# Fitting a helical minibinder to a nuclear transport factor 2 family protein

The surface in question belongs to a bacterial protein of the nuclear transport factor 2 family. It is made of two helical stretches and the edge of a neighboring strand, where greasy side chains sit among acidic ones and exposed backbone. A 92-residue minibinder covers it, mostly with its third helix and a little of its second.

Target sequence: MSQDVAVLDRELNAMIASGQAMEAFEKFYADDCIMQENRKRPREGKSACRQYQIDFFERVAEFHEGTLLGSAVEGDRSFSEWVFDVTFKNGSRMQNHEISARRWADGKVVFEQFFYEPNITPAD

Starting binder: SEEEERFIEEAEKFLKEFTNKDLRRKLQAAFNRYKRHVRAKEKAKNMNEEEPRYYKVVIKMAKFQLRILMRKMRRAEKGEGEDEDDEEEEEQ

Computed backbone of the complex, before any changes:
């Protein structure tokens, strides 16, 4: 009947992992989706979320890695673990290890929250 | 454009040099997506012009994916008999 959340989430993650994050966003996210970084103010609506992603990727100079480490699904929720390694045009580098938590409704992502430590280079 | 055509020629030459079937398949798919996005950009330009930022971003991301895959293929050719590829996973 409805598509299984596990199937949809796997496809979404595969598209992101293959450099198709913008296309995946258009395909899988609801028009009224909400996306949130950690506990910061959420972005509301697909148009605002799209602009944020365009702005983000415009700032990227080099994309070194985008790796899915694992994922899980429970009911209408999915979770995925990622490593991203990016150098921006201003020379700064982001090495995020993050969890994406998604809530699905009617075959679309309606809410996604990303959890990661701030972009602070660890003192080794 | 001429820059895009040159990149396409270089990528096709690179593809012929590798025999790892799984990585080559992934690289071919990424390359086909890049070409599709370039064509879509040219078609949109001929019809009018909105969303040039969107097309620039998706083409850029496709090129990044190609670069990532090429690095993995070079590493697989040189490092398959060595454990140097595990350095990123041993950061803990």
């Amino acid at each position: 009947m409805s598509q299984d959340v596990a199937v949809l989430d796997r496809e979404l993650n595969a598209m992101i992992a293959s450099g198709q994050a913008m296309e995946a966003f258009e395909k899988f996210y609801a028009d009224d989706c909400i996306m949130q970084e950690n506990r910061k103010r959420p972005r509301e609506g697909k148009s605002a979320c799209r602009q944020y992603q365009i702005d983000f990727f415009e700032r990227v100079a080099e994309f070194h890695e985008g790796t899915l480490l694992g994922s899980a699904v429970e009911g209408d929720r999915s979770f995925s673990e990622w490593v991203f390694d990016v150098t921006f045009k201003n020379g700064s580098r982001m090495q995020n290890h993050e969890i994406s938590a998604r809530r699905w409704a009617d075959g679309k992502v309606v809410f996604e929250q990303f959890f990661y430590e701030p972009n602070i280079t660890p003192a080794d | 454009s001429e820059e895009e055509e040159r990149f396409i020629e270089e990528a096709e030459k690179f593809l012929k040099e590798f025999t790892n079937k799984d990585l080559r398949r992934k690289l071919q798919a990424a390359f086909n997506r890049y070409k599709r996005h370039v064509r879509a950009k040219e078609k949109a330009k001929n019809m009018n012009e909105e969303e040039p930022r969107y097309y620039k971003v998706v083409i850029k991301m496709a090129k990044f994916q190609l670069r990532i895959l090429m690095r993995k293929m070079r590493r697989a050719e040189k490092g398959e008999g060595e454990d140097e590829d595990d350095e990123e996973e041993e950061e803990q």

All structures and outcomes here are computed predictions, not laboratory measurements. Changes always refer to the binder, and the starting design is the first best design so far.

## Trial 1: H37R+M61F+Q65I+E88N

With H37R+M61F+Q65I+E88N, the binder is predicted to bind far worse than the starting design. Originally, binder His37 hydrogen-bonds to the target's Glu23, Met61 rests on its Ala21 and Phe57, Gln65 lies against its Ser18, and Glu88 sits near its like-charged Glu65. Afterward the model cannot place the binder reliably. A rigid ring at 61 might crowd the interface, but no single change can be blamed.

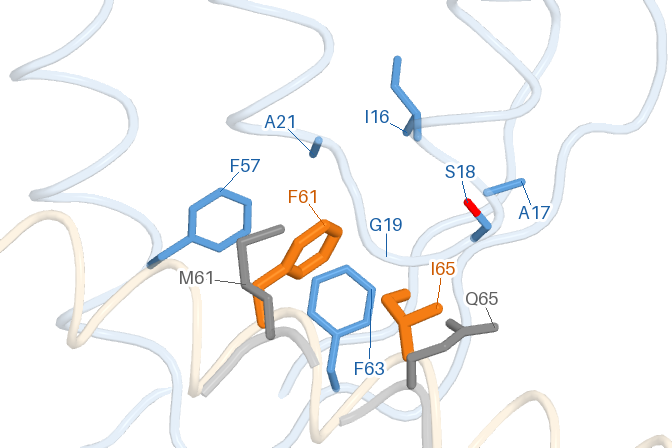
M61F and Q65I near target Ser18, Ala21 and Phe57, with old side chains gray, new ones orange and target residues blue. Dashes in these pictures mark polar contacts in a single prediction; a bond that most other predictions lack is treated as absent in the text.

## Trial 2: H37Q+V58A+R67K

H37Q+V58A+R67K scores below the starting design. Binder Gln37 keeps the hydrogen bond to target Glu23, and Lys67 gains a salt bridge to target Glu62. However, binder Ala58 only grazes target Met22, which valine packed against. That lost hydrophobic contact may outweigh the new charge pair.

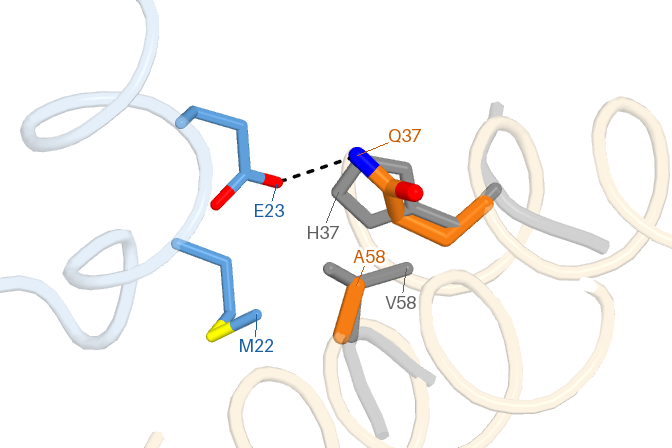
V58A and H37Q beside target Met22 and Glu23.

## Trial 3: V57N

The calculation strongly disfavors V57N. Binder Val57, on the third helix, nestles among the target's Met22, Ile54 and Phe57, and with asparagine there no dependable binding arrangement emerges. The likely reason is that a polar amide gives up water to enter this greasy patch and finds little to bond with in return.

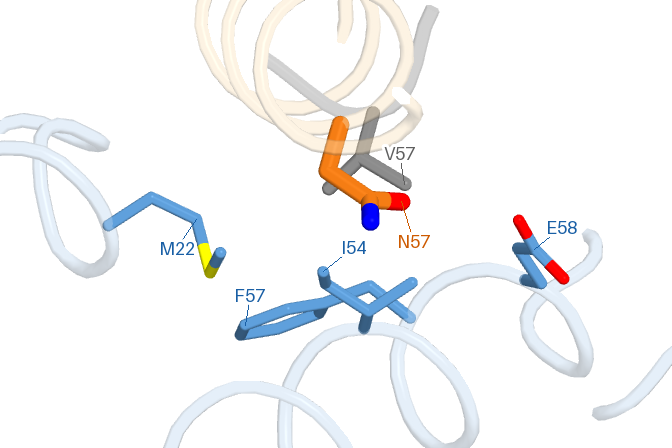
V57N among target Met22, Ile54, Phe57 and Glu58.

## Trial 4: A40K+M61Q+Q65Y+L66M

A40K+M61Q+Q65Y+L66M is predicted to bind far better than the starting design. Binder Gln61 stays against target Phe57 and adds a hydrogen bond to the backbone of target Met22. Tyr65 spreads across the target's Ser18 and Gly19, where glutamine reached only Ser18; glycine, having no side chain, leaves room for a flat ring. Binder positions 40 and 66 make no lasting contact before or after. The credit belongs to the group, and all four changes carry forward.

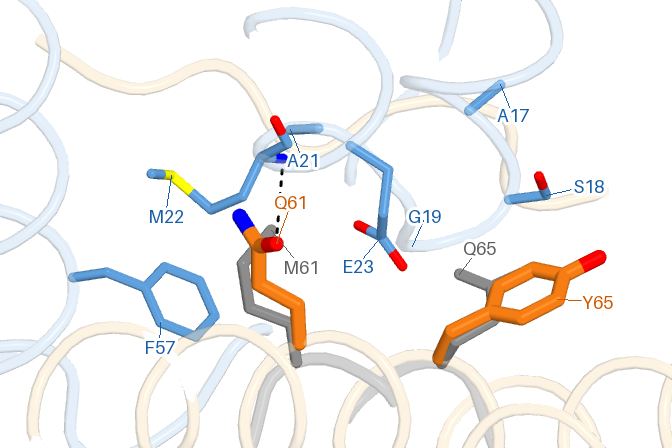
M61Q and Q65Y near target Ser18, Gly19, Met22 and Phe57.

## Trial 5: Y54N+Y65H+E88Y+Q92N

By the model, Y54N+Y65H+E88Y+Q92N is less likely to bind than the best design so far. Binder Tyr54 covered the target's Met22, Glu26 and Ile54, which the smaller asparagine hardly reaches, while His65 retains tyrosine's contacts. The binder shifts, its Tyr88 and Asn92 brush the target, and its Arg71 pairs with target Glu62. Thinner packing at 54 is a plausible cost, though the changes cannot be separated.

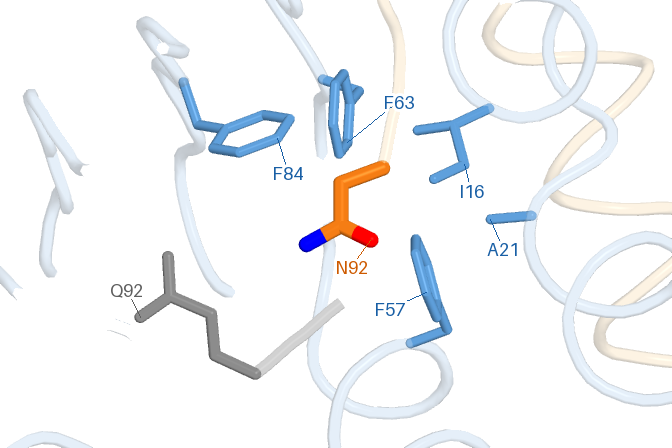
Q92N near target Ile16 and Phe63, with the old binder laid onto the new pose.

## Trial 6: Q61M+D85V+E89P

Q61M+D85V+E89P scores about level with the best design so far and is not kept. Restoring binder Met61 removes the hydrogen bond to target Met22 but preserves packing on target Phe57, in a shifted pose. Positions 85 and 89, on the binder's fourth helix, stay clear of the target. That hydrogen bond therefore seems dispensable, and is unlikely to explain trial 4 alone.

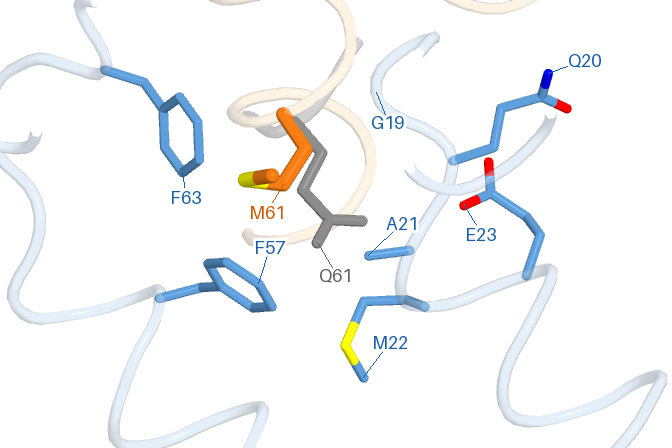
Q61M near target Ala21, Met22 and Phe57.

## Trial 7: R33H+R53Y+Y54D+E90Q

The calculation has no real preference between R33H+R53Y+Y54D+E90Q and the best design so far, which stays. Binder His33 trades a hydrogen bond to the backbone of target Ser18 for one to Glu23. Tyr53 gives up arginine's salt bridges to the target's Asp55 and Glu58 and lies on its Arg50 and Ile54. Binder Asp54 loses contact, and Gln90 skims the target.

As the binder moves, its Gln61 finds hydrogen bonds to the target's Gln53 and Ala21 backbone. Such gains may offset the losses, so neither arginine nor Tyr54 appears indispensable.

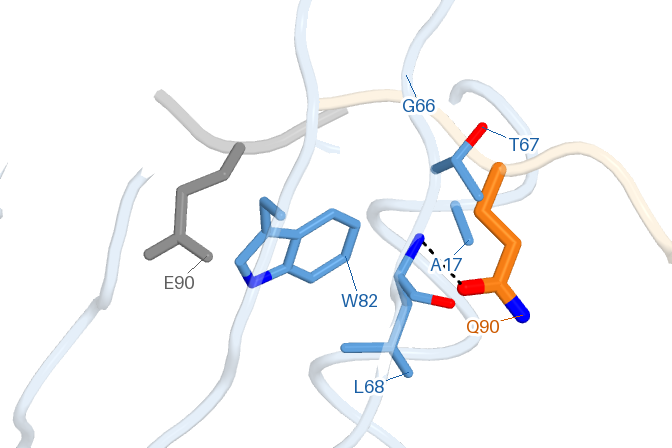
E90Q near target Ala17 and Gly66, with the old binder laid onto the new pose.

## Trial 8: R53L+Y65L+E91D

R53L+Y65L+E91D is predicted to bind worse than the best design so far. Binder Leu53 still touches target Ile54 but cannot form arginine's salt bridges, and Leu65 holds target Ser18 while losing Gly19. Binder Asp91 makes no stable contact. In the shifted pose, binder Lys56 pairs with target Glu58, apparently too little to compensate.

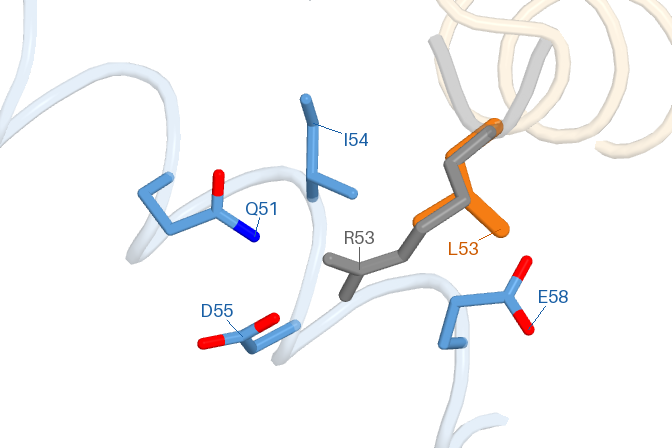
R53L beside target Ile54, Asp55 and Glu58.

## Trial 9: P52A+E91D+Q92N

P52A+E91D+Q92N scores above the best design so far, and all three changes carry forward. None of these positions had a stable contact before. At the binder's tail, Asp91 now rests on target Phe84 and Asn92 lightly touches the target's Glu37 and Phe114. Binder Ala52 stays off the target, but alanine suits a helix better than proline and may steady the third helix. Which change matters is unresolved.

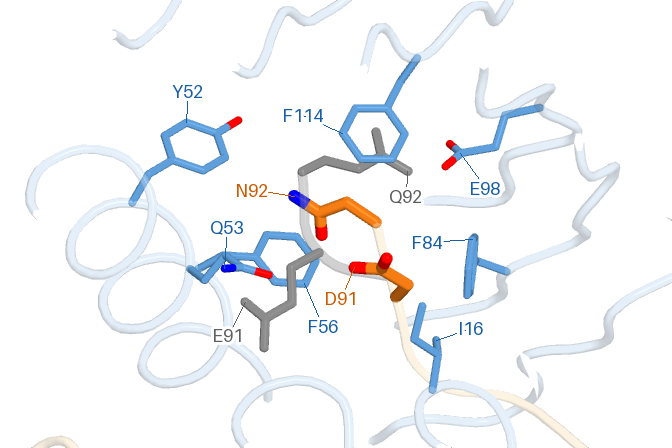
Q92N and E91D near target Phe84 and Phe114.

## Trial 10: I59A

I59A is favored by the calculation and becomes the best design so far. Neither side chain at this third-helix position holds on to the target, so the effect is presumably indirect.

Nearby, binder Tyr54 gains contact with target Arg50, Gln61 hydrogen-bonds to target Gln53, and Phe64 reaches target Phe57. Meanwhile binder His37 loses its bond to target Glu23, Arg53 leaves target Ile54, and Val57 leaves target Met22. The smaller, helix-friendly alanine may let the helix settle differently.

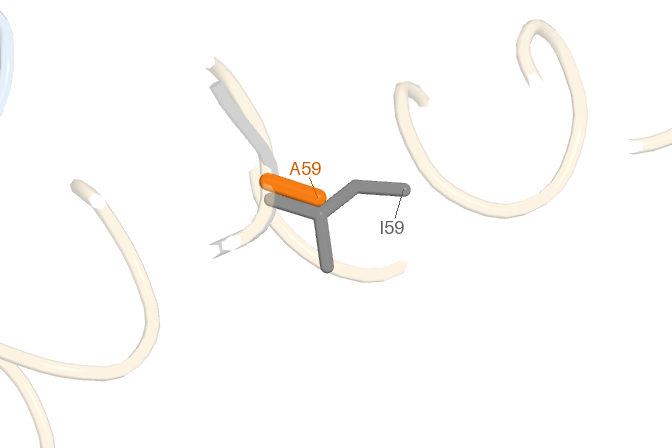
I59A, with no target residue close enough to be drawn.

## Trial 11: R53W+Q61E+A62L

R53W+Q61E+A62L is far less likely to bind, by the model, than the best design so far. The binder adopts a different pose altogether. Its Trp53 lies on the target's Asn38, Arg39 and Phe115, its Glu61 pairs with target Arg77, and its Leu62 moves from near target Gly19 to Phe79. Removing a positive charge and adding a negative one may make the original, acid-lined site unwelcoming.

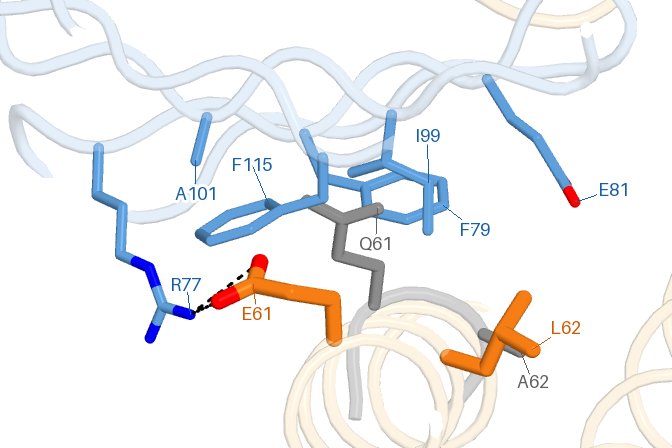
Q61E and A62L near target Arg77, Phe79 and Phe115, with the old binder laid onto the new pose.

## Trial 12: H37N

H37N is predicted to bind about as well as the best design so far and is not adopted. By now binder His37, on the second helix, only grazes target Glu23, and asparagine does the same. There seems to be little here to lose.

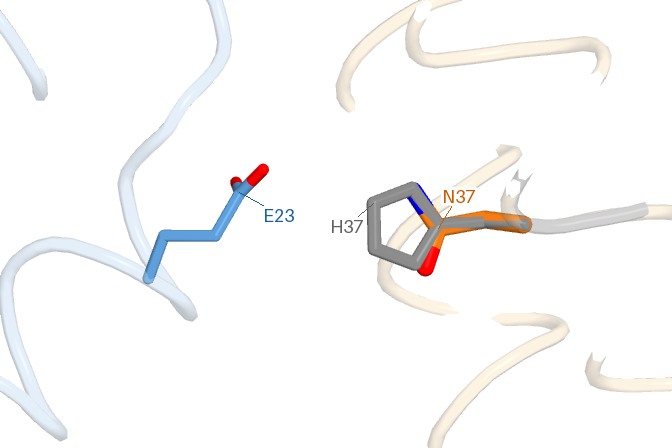
H37N beside target Glu23.

## Trial 13: R33E+R53Q+A62Y+Y65H

The calculation disfavors R33E+R53Q+A62Y+Y65H relative to the best design so far. Binder Glu33 loses arginine's hold on the target's Ser18 and Gln20 and brings a negative charge close to its Glu23. Binder Gln53 touches target Ile54 but forms no salt bridges. In the shifted pose, binder Tyr62 hydrogen-bonds to the target's Gln20 and Glu23, and His65 still covers its Ser18 and Gly19. Poorer charge matching may outweigh those new bonds.

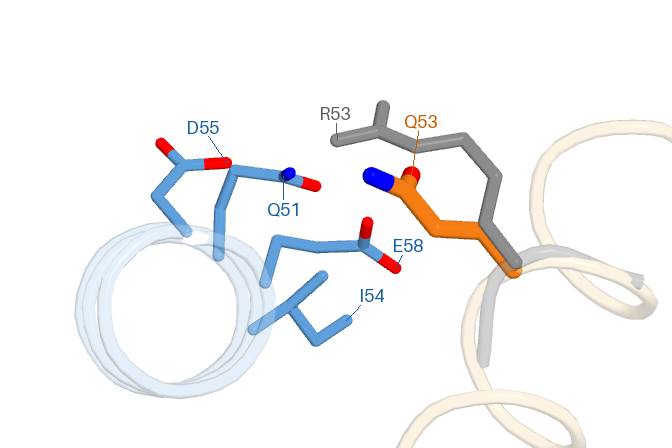
R53Q beside target Ile54, Asp55 and Glu58.

## Trial 14: R33K+R53F+R71K

R33K+R53F+R71K scores far below the best design so far. Binder Lys33 swaps the backbone bond to target Ser18 for a bond to Gln20 and a salt bridge to Glu23. Binder Phe53 replaces its predecessor's salt bridges with packing on the target's Ile54 and Glu58. Binder Lys71 loses the hydrogen bond arginine made to the backbone of target His64. Arginine's broad, multi-donor tip may be hard to replace in three places at once.

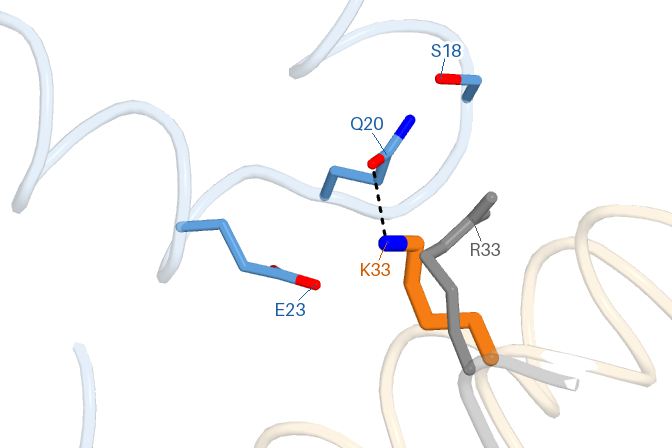
R33K near target Ser18, Gln20 and Glu23.

## Trial 15: Y65L

Y65L, now on its own, is predicted to bind worse than the best design so far. As in trial 8, binder Leu65 touches target Ser18 but misses Gly19. Binder His37 regains its bond to target Glu23, but Gln61 loses target Gln53 and Phe64 loses target Phe57. A flat ring seems to fit this shallow spot better than a branched side chain.

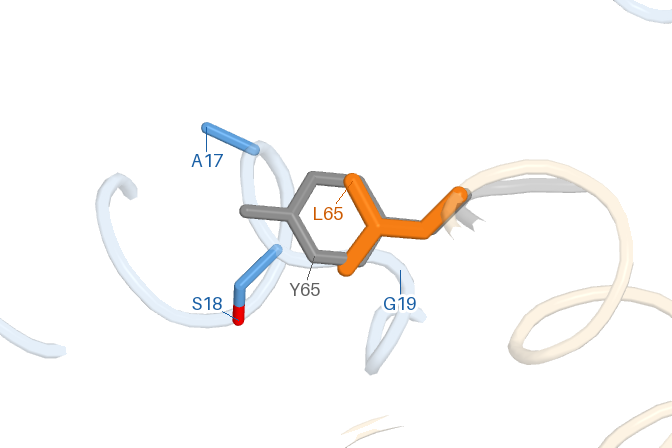
Y65L against target Ala17, Ser18 and Gly19.

## Trial 16: Q61Y

By the model, Q61Y is less likely to bind than the best design so far. Binder Tyr61 touches plenty, including the target's Gly19, Gln20, Ala21, Phe57 and Phe63, and hydrogen-bonds to the backbone of its Ile16. Yet glutamine's bonds to the target's Met22 and Gln53 vanish, binder Tyr54 leaves target Glu26, and Val58 leaves target Glu23. The bulky ring probably makes its contacts at its neighbors' expense.

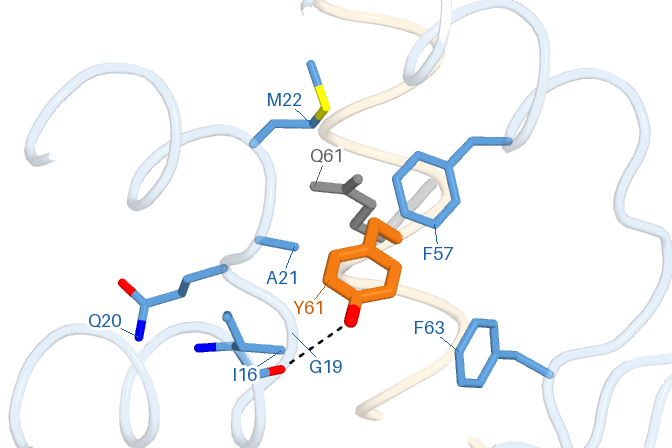
Q61Y among target Ile16, Ala21, Met22, Phe57 and Phe63.

## Trial 17: K60E+F64V+Y65F

K60E+F64V+Y65F scores below the best design so far. Binder Lys60 donated hydrogen bonds to the backbone of the target's Phe57 and Val60. Glutamate cannot, and it loses contact, even though its charge should suit nearby target Lys89. Binder Phe64 spanned target Phe57 and the stretch from Val60 to Phe63, whereas valine reaches only Phe63. Binder Phe65 keeps tyrosine's contacts, making the other two changes the likelier causes.

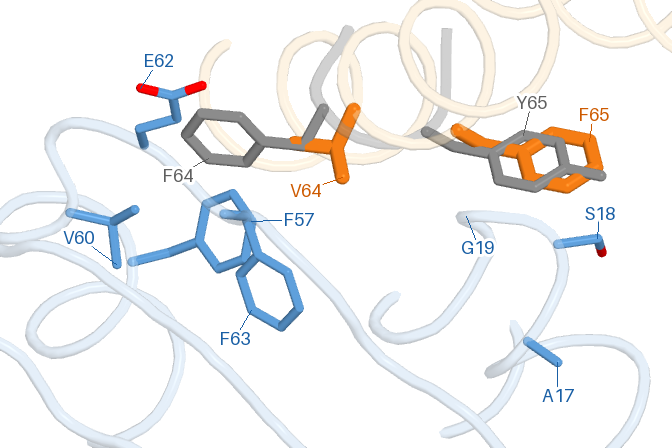
F64V and Y65F near target Ser18, Gly19, Phe57 and Phe63.

## Trial 18: R33K+R53I+Q61P

R33K+R53I+Q61P is strongly disfavored against the best design so far. Binder Lys33 retains only packing on target Gln20, and Ile53 loses the salt bridges with nothing in exchange. Binder Pro61 touches the target's Gly19, Ala21 and Phe57 but lacks glutamine's hydrogen bonds. A mid-helix proline may also distort the backbone, which would fit the contacts lost by binder Val57, Lys60 and Phe64.

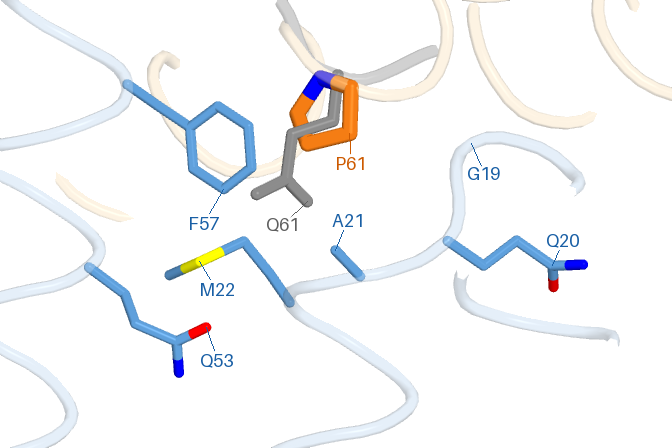
Q61P near target Gly19, Ala21, Met22 and Phe57.

## What this target wants

The overall best design comes from trial 10 and carries A40K+P52A+I59A+M61Q+Q65Y+L66M+E91D+Q92N. It is predicted to bind far better than the start, with a confidently modelled interface.

Final binder: SEEEERFIEEAEKFLKEFTNKDLRRKLQAAFNRYKRHVRKKEKAKNMNEEEARYYKVVAKQAKFYMRILMRKMRRAEKGEGEDEDDEEEEDN

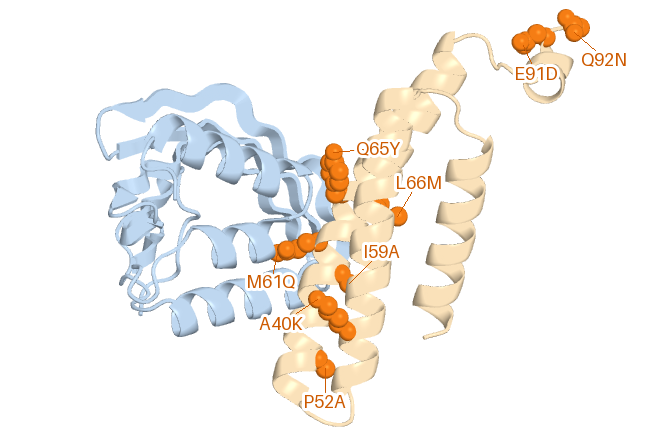
The final complex, with the target pale blue, the binder pale orange and side chains that differ from the start as orange spheres.

The predictions favor an interface carried by the binder's third helix. Its center wants hydrophobic side chains: Val57 against the target's Ile54 and Phe57, Val58 against its Met22, and Phe64 along its strand edge, with Ile68 beside target His64. Binder position 61 suits a slender, flexible residue such as glutamine or methionine, and position 65 does best with tyrosine over the target's Ser18 and Gly19. Alanine is favored at binder position 59, away from the contact surface.

Around that center, the calculation leans toward long, positive hydrogen-bond donors. Binder Arg53 pairs with the target's Asp55 and Glu58, while Arg33, Lys60 and Arg71 hold exposed target backbone, and Tyr54 covers the target's Met22, Glu26 and Arg50. These positions, like 58 and 64, were changed only in groups, and one combination replaces 33, 53 and 54 without predicted loss.

The clearest things to avoid, by the model, are polar asparagine at binder position 57, bulky tyrosine at 61 and leucine at 65. With less certainty, the predictions also argue against proline at 61, smaller side chains at 58 and 64, and acidic residues at 33, 60 and 61.